The target was a redoxin domain-containing protein from Sphingobacterium.

Target sequence: MHTLSIPRFLLICFFVLSSHPISAQQRQNLGKHILIDVSTELPHRIEVSKAIAVFFLSPECPLCQRYTQTITQLRQQYKQQIDFIGVFPGRAYSLEDIKQFATKYKVDMALYQDPDFQFTRALEATVTPSVALYDTTGLQYFGAIDNALQELGKKRVAVTKHYLQDAIASLLANKPIQVKNTVAKGCFINTR

Starting minibinder sequence: QEDEDSDFEEYIYEMRNNYDISEEDAKFFRRIYKAAKKSGNEEAIDLFYYYMYNYMQEKRRRR

In silico complex, binder last:
């Protein structure tokens, strides 16, 4: 009698049940926090009815400026299945500064300001650009958009890791996300 | 309408005196208040006051 195998379902349930506590970031209710809609200037709560990619951005961050093209391309590819939003931490830049950024870089997603850093701190964002991918079950990916590693003045930098795109594709295919977390590089968010 | 604007300015005066908010913060809140009131959206006005309340609580907690 072959008693070596434990049912995979029971083994998986044990690992899931024993992985407690779930971090506040993973369980974050995005609608708990109030943001300021950049276009209407009205208070707004984020609603998660399908998967959502949340980009932390700053208007004067050179990496954010460069990544707007990548974000726009990803949005055009996935906007029917994934909501895309940008969040601008703090009030160092005005609503006008953010509007000018959106116009200059042709940013066509909904943009919000987080004037008191509550949303930014709850999602544990520390640099711009960074991205959080959520669905109705919680956090699916957090970190860098990709590994472009800006090599200004050089033509040879190839993107070899497409962290966000791979996470989105896996999520939409109902497959496990292989890389759930990376370290974003960029401009530091000073929440103090 | 005039009474609501007067109530808002009294609230800002209280925040300036009792919660150590800056003139820059007050200018920001006035801008959002004006946008919310112009919209006629009562939910946006309610969210605005709730946002200001949370802002004061966070300033008190950190100071």
């Amino acid at each position: 009698m072959h008693t070596l195998s434990i049912p995979r379902f029971l083994l998986i349930c044990f690992f899931v049940l024993s992985s407690h506590p779930i971090s506040a970031q993973q369980r974050q209710n995005l609608g708990k926090h109030i943001l300021i809609d950049v276009s209407t200037e009205l208070p707004h709560r984020i609603e998660v009815s399908k998967a959502i990619a949340v980009f932390f951005l700053s208007p004067e961050c050179p990496l954010c400026q460069r990544y707007t093209q990548t974000i726009t391309q990803l949005r055009q590819q996935y906007k029917q299945q994934i909501d895309f939003i940008g969040v601008f931490p703090g009030r160092a830049y005005s609503l006008e500064d953010i509007k000018q950024f959106a116009t200059k870089y042709k940013v066509d997603m909904a943009l919000y300001q987080d004037p008191d850093f509550q949303f930014t701190r709850a999602l544990e964002a520390t640099v711009t650009p960074s991205v959080a991918l959520y669905d109705t079950t919680g956090l699916q990916y957090f970190g860098a958009i990709d590994n472009a590693l800006q090599e200004l003045g050089k033509k040879r930098v190839a993107v070899t890791k497409h962290y966000l795109q791979d996470a989105i594709a896996s999520l939409l295919a109902n497959k496990p996300i292989q890389v759930k977390n990376t370290v974003a590089k960029g401009c530091f968010i000073n929440t103090r | 309408q005039e009474d609501e604007d007067s109530d808002f300015e009294e609230y800002i005066y209280e925040m300036r005196n009792n919660y150590d908010i800056s003139e820059e913060d007050a200018k920001f809140f006035r801008r959002i208040y004006k946008a919310a009131k112009k919209s006629g959206n009562e939910e946006a006005i309610d969210l605005f006051y709730y946002y200001m309340y949370n802002y004061m609580q966070e300033k008190r907690r950190r100071r």

All structures and binding changes were computed predictions, with no measurement to confirm them.

## Variant 1: A35L and E58Q

Binder Ala35, in helix 2, lay against target Glu41, and binder Glu58, in helix 3, against target Gln118. With A35L and E58Q, computed binding went down. The variant could not be placed reliably on the target, and either swap could have been responsible.

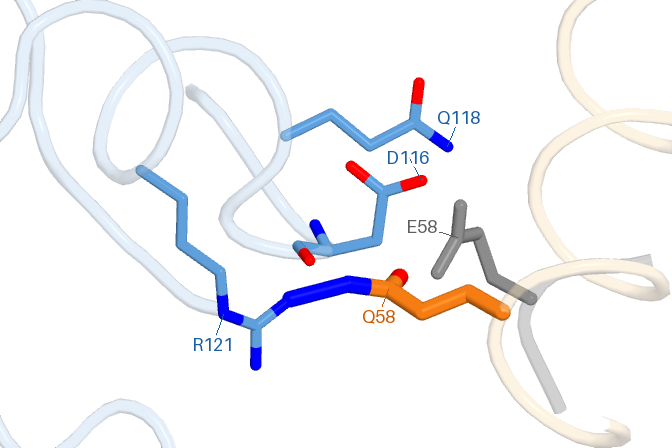
E58Q near target Asp116, Gln118 and Arg121, with the old side chain gray, the new one orange and target residues blue. Here and below, any dashes link polar atoms that lie close in one sampled model; some don't hold up in repeat predictions, and the text doesn't count them.

## Variant 2: F28T and A44L

F28T removed a helix 2 ring that rested on target Arg91 and Pro115, while A44L enlarged a helix 3 residue touching target Leu42. Predicted affinity was lower, and no dependable complex emerged. Lost aromatic packing and crowding were both possible causes.

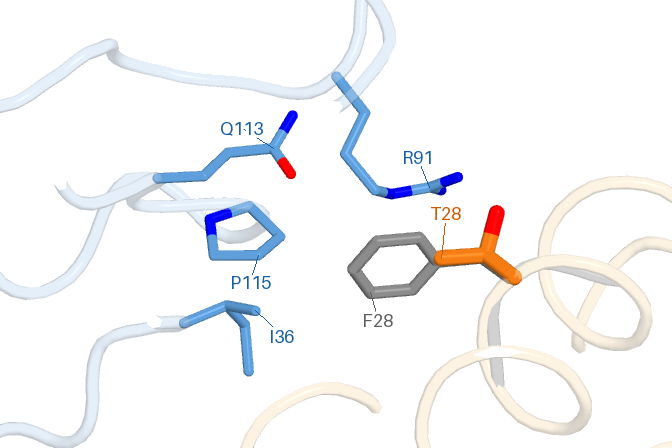
F28T overlaid on the earlier pose, with target Ile36, Arg91, Gln113 and Pro115.

## Variant 3: R31G and E58D

Binder Arg31, in helix 2, formed salt bridges with target Glu41 and Glu96, touched Leu95 and lay near the like-charged Lys99. R31G was combined with E58D, which shortened the side chain facing target Gln118. The pair was predicted to be damaging. Its contacts were uncertain, but glycine cannot keep those bridges and may have loosened the helix.

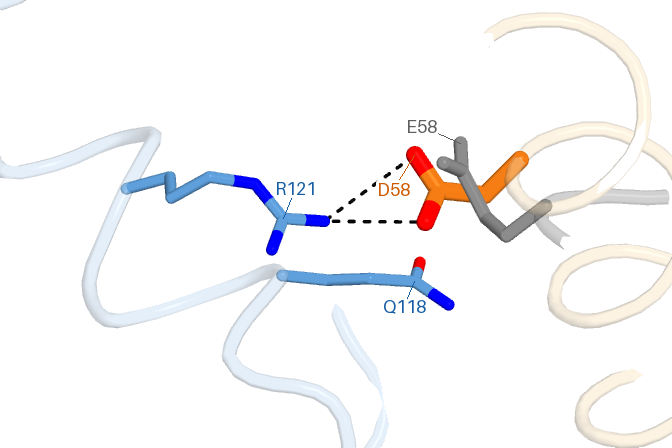
E58D beside target Gln118 and Arg121.

## Variant 4: A35V and S39A

These swaps altered helix 2 where binder Ala35 met target Glu41 and binder Ser39 met target Leu42. The variant was a poorer predicted binder, with no trustworthy placement. Valine's beta-branching suits helices poorly and might have contributed, though this comparison did not separate the swaps.

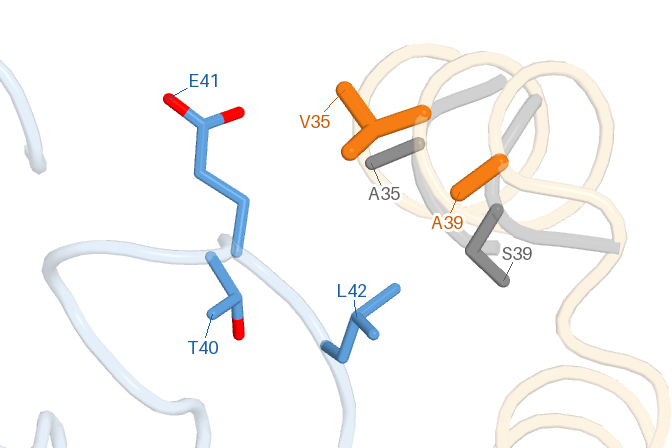
A35V and S39A overlaid on the earlier pose, with target Thr40, Glu41 and Leu42.

## Variant 5: I32V

Binder Ile32, in helix 2, nestled against target Ile36, Glu41 and Pro43. I32V removed just one carbon, and computed binding went down. The new contacts could not be assigned, but valine may have been too short to fill this largely nonpolar site.

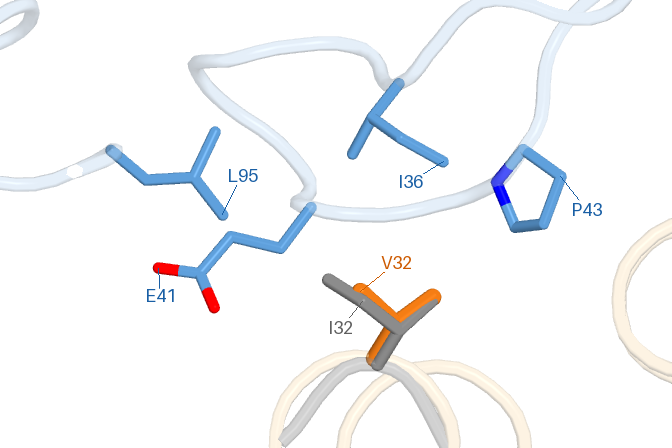
I32V among target Ile36, Glu41, Pro43 and Leu95.

## Variant 6: L47V

From helix 3, binder Leu47 reached target Ile34, Pro43 and Arg45. Predicted affinity was lower with L47V, and the binding geometry was unresolved. Valine is also hydrophobic, so leucine's length and shape probably mattered.

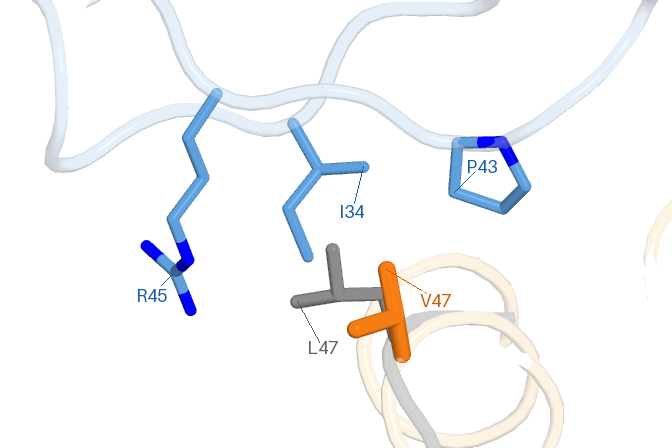
L47V overlaid on the earlier pose, with target Ile34, Pro43 and Arg45.

## Variant 7: E24D and Y51K

Binder Glu24, in helix 2, only grazed target Arg91, whereas binder Tyr51, in helix 3, lay across target Ile34, Pro115 and Asp116. Together, E24D and Y51K were predicted to be damaging. No reliable arrangement was found. Losing the broad tyrosine ring seemed a plausible cause, although that swap was not isolated.

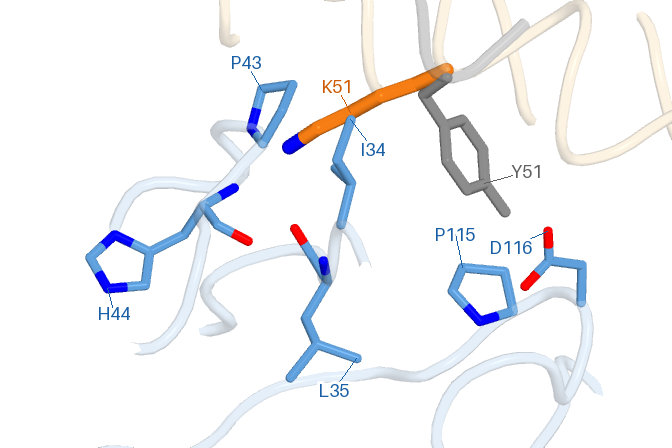
Y51K overlaid on the earlier pose, with target Ile34, Leu35, Pro43, His44, Pro115 and Asp116.

## Variant 8: R62M

At the end of helix 3, binder Arg62 sat near another positive residue, target Arg121. R62M was predicted to be tolerated. Methionine packed against that target arginine without evident gain, suggesting that the repulsion had cost little. The starting design remained the running best.

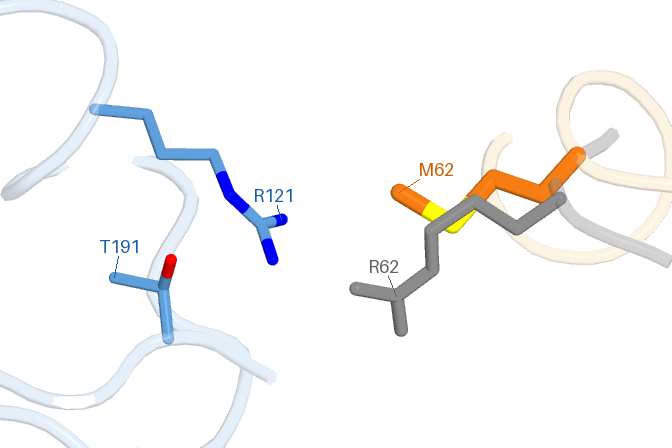
R62M beside target Arg121 and Thr191.

## Variant 9: L47H

L47H put a polar ring where binder Leu47 had met target Ile34, Pro43 and Arg45. The result was a poorer predicted binder whose position on the target was unclear. Like valine, histidine probably failed to reproduce leucine's nonpolar fit.

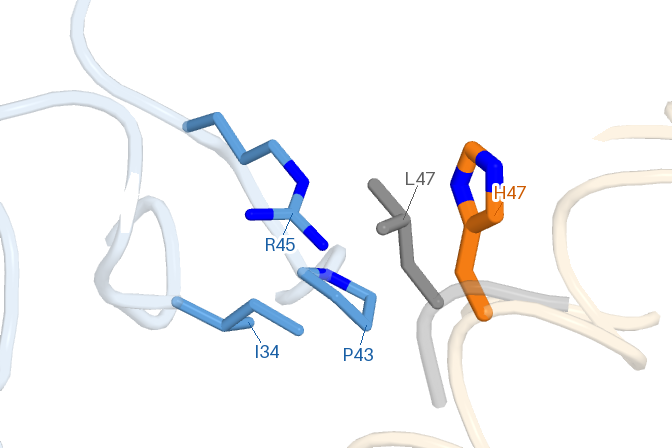
L47H overlaid on the earlier pose, with target Ile34, Pro43 and Arg45.

## Variant 10: N54E and E58R

In helix 3, N54E changed a residue with no lasting target contact, and E58R reversed the charge beside target Gln118. Computed binding went up, and this variant became the running best.

Binder Arg58 still touched target Gln118 and added a salt bridge to Asp116, while binder Arg62 no longer approached target Arg121. Binder Glu54 had no consistent partner. Better charge matching was the likely explanation, though the gain belonged to the pair.

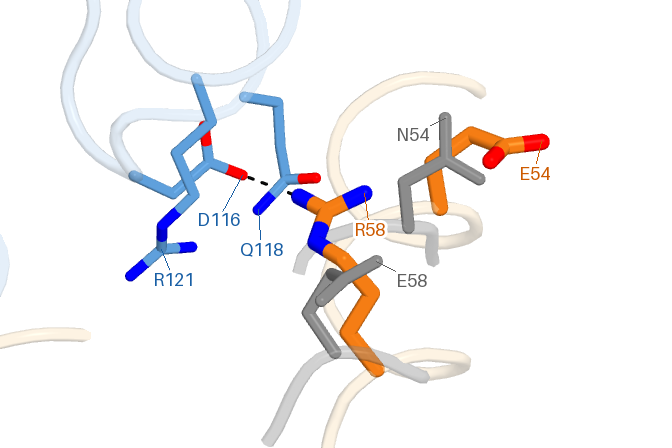
E58R and N54E, with target Asp116, Gln118 and Arg121.

## Variant 11: A44M and Y55L

Along helix 3, binder Ala44 touched target Leu42, and binder Tyr55 rested on target Asp116. With A44M and Y55L, predicted affinity was much lower. No credible complex was available to distinguish crowding by methionine from loss of the tyrosine ring.

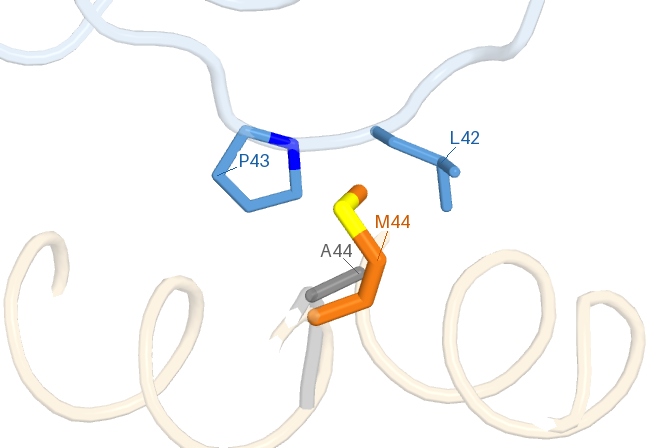
A44M overlaid on the earlier pose, with target Leu42 and Pro43.

## Variant 12: Y50E

Binder Tyr50, in helix 3, leaned on target Ile34. Y50E was predicted to be strongly advantageous and joined the running best.

The glutamate kept that packing and formed a salt bridge with target Arg45, as binder Glu54 now did too. Two acids one helical turn apart thus shared a positive partner. This probably outweighed the return of binder Arg62 to the vicinity of target Arg121.

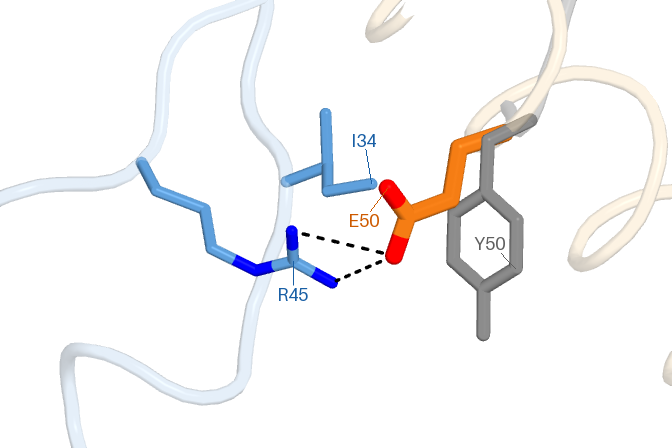
Y50E beside target Ile34 and Arg45.

## Variant 13: A35K

A35K placed a positive side chain where binder Ala35 touched target Glu41. Computed binding was essentially unchanged, and the swap was not kept. Lysine formed a salt bridge with that glutamate, but binder Ile32 lost contact with it, and binder Arg31 drew away from target Leu95 and Lys99. Gains and losses may have cancelled.

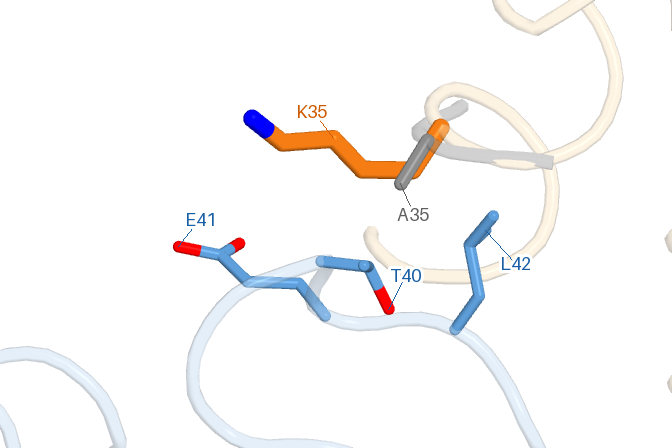
A35K beside target Thr40, Glu41 and Leu42.

## Variant 14: D20G and I32L

D20G changed a binder loop residue without a regular target partner, and I32L reshaped the side chain against target Ile36, Glu41 and Pro43. Predicted affinity was higher, and both swaps were carried forward. Binder Leu32 touched only target Ile36, so the contacts did not explain the gain. Leucine's preference for helices or glycine's freedom in a loop might have helped.

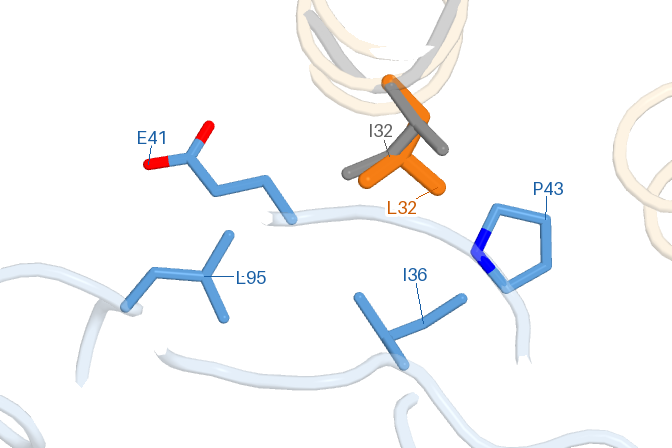
I32L among target Ile36, Glu41, Pro43 and Leu95.

## Variant 15: A35R and Y51H

Binder Ala35 still met target Glu41, and binder Tyr51 now covered target Ile34, Ile36 and Pro115. A35R with Y51H gave a far poorer predicted binder.

The arginine bridged to target Glu41, and the histidine hydrogen-bonded to target Asp116. However, the smaller ring retained packing only with target Ile34, and binder Glu54 lost its bridge to target Arg45. The new polar contacts apparently could not repay these losses.

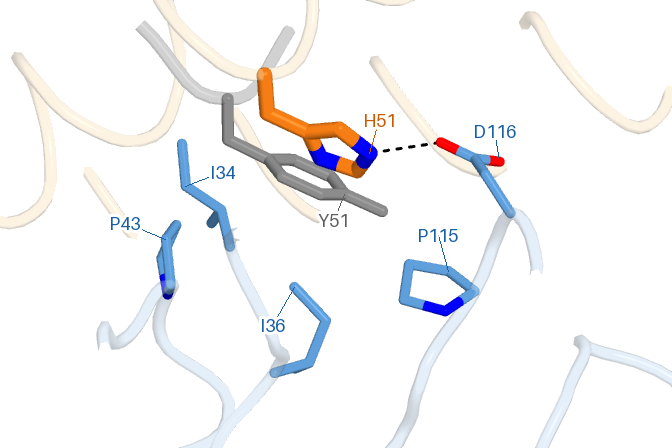
Y51H among target Ile34, Ile36, Pro43, Pro115 and Asp116.

## Variant 16: Y51R

Y51R alone replaced the ring lying on target Ile34, Ile36 and Pro115. Computed binding went down sharply, and the binder had no well-defined placement. Together with the lysine and histidine variants, this suggested that the nonpolar patch favored a large, uncharged aromatic side chain.

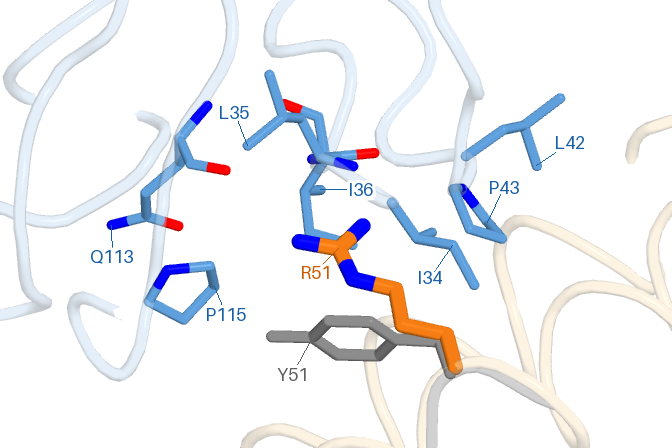
Y51R overlaid on the earlier pose, with target Ile34, Leu35, Ile36, Leu42, Pro43, Gln113 and Pro115.

## Variant 17: S39A

S39A removed the hydroxyl from binder Ser39, next to target Leu42. The swap was predicted to be tolerated but was not retained. Alanine preserved the contact, while binder Tyr51 gained packing against target Pro43 and binder Glu54 lost its bridge to target Arg45. The hydroxyl seemed dispensable, making A35V the likelier problem in variant 4.

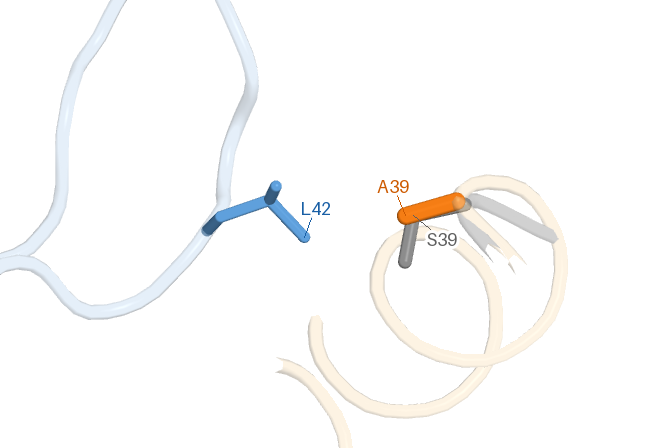
S39A beside target Leu42.

## Variant 18: M15A

Binder Met15, in helix 1, made no persistent contact with the target. M15A was predicted to be advantageous and was kept. Alanine made none either, so the contacts left the gain unexplained. An indirect effect on the binder's fold was possible.

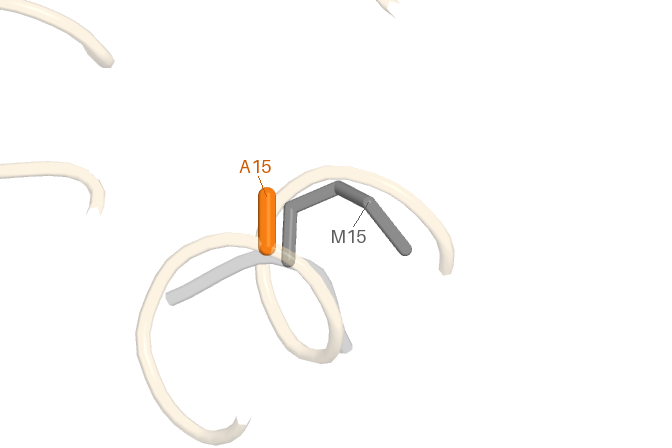
M15A, with no target residue near enough to draw.

## What the predictions favored

Variant 18 was the overall best and a far better predicted binder than the start, with a confidently modelled interface. It carried M15A, D20G, I32L, Y50E, N54E and E58R.

Final sequence: QEDEDSDFEEYIYEARNNYGISEEDAKFFRRLYKAAKKSGNEEAIDLFYEYMYEYMQRKRRRR

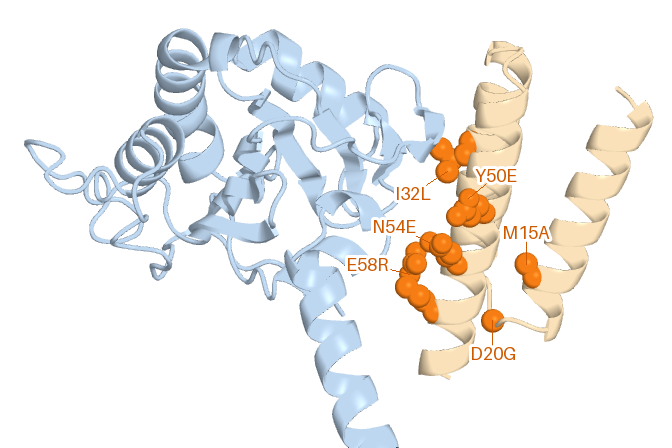
The final complex, with the target pale blue, the binder pale orange and side chains differing from the start as orange spheres.

The predictions favored a nonpolar center, with binder Leu32, Leu47 and Tyr51 covering target Ile34, Ile36, Pro43 and Pro115. Aromatic Phe28 and Tyr55 and small Ala44 flanked it on the binder, though these were changed only in paired swaps. Serine or alanine suited binder position 39.

Around that center, they favored complementary charges, most clearly binder Glu50, joined by Glu54, against target Arg45. Binder Arg58 and Arg62 paired with target Asp116, binder Arg31 with target Glu41 and Glu96, and binder Asp25 with target Arg91.

In the binder, the predictions argued against valine at 32 or 47, histidine at 47, and basic or smaller polar replacements for Tyr51. An extra salt bridge from position 35 brought no computed benefit when existing packing was lost alongside it.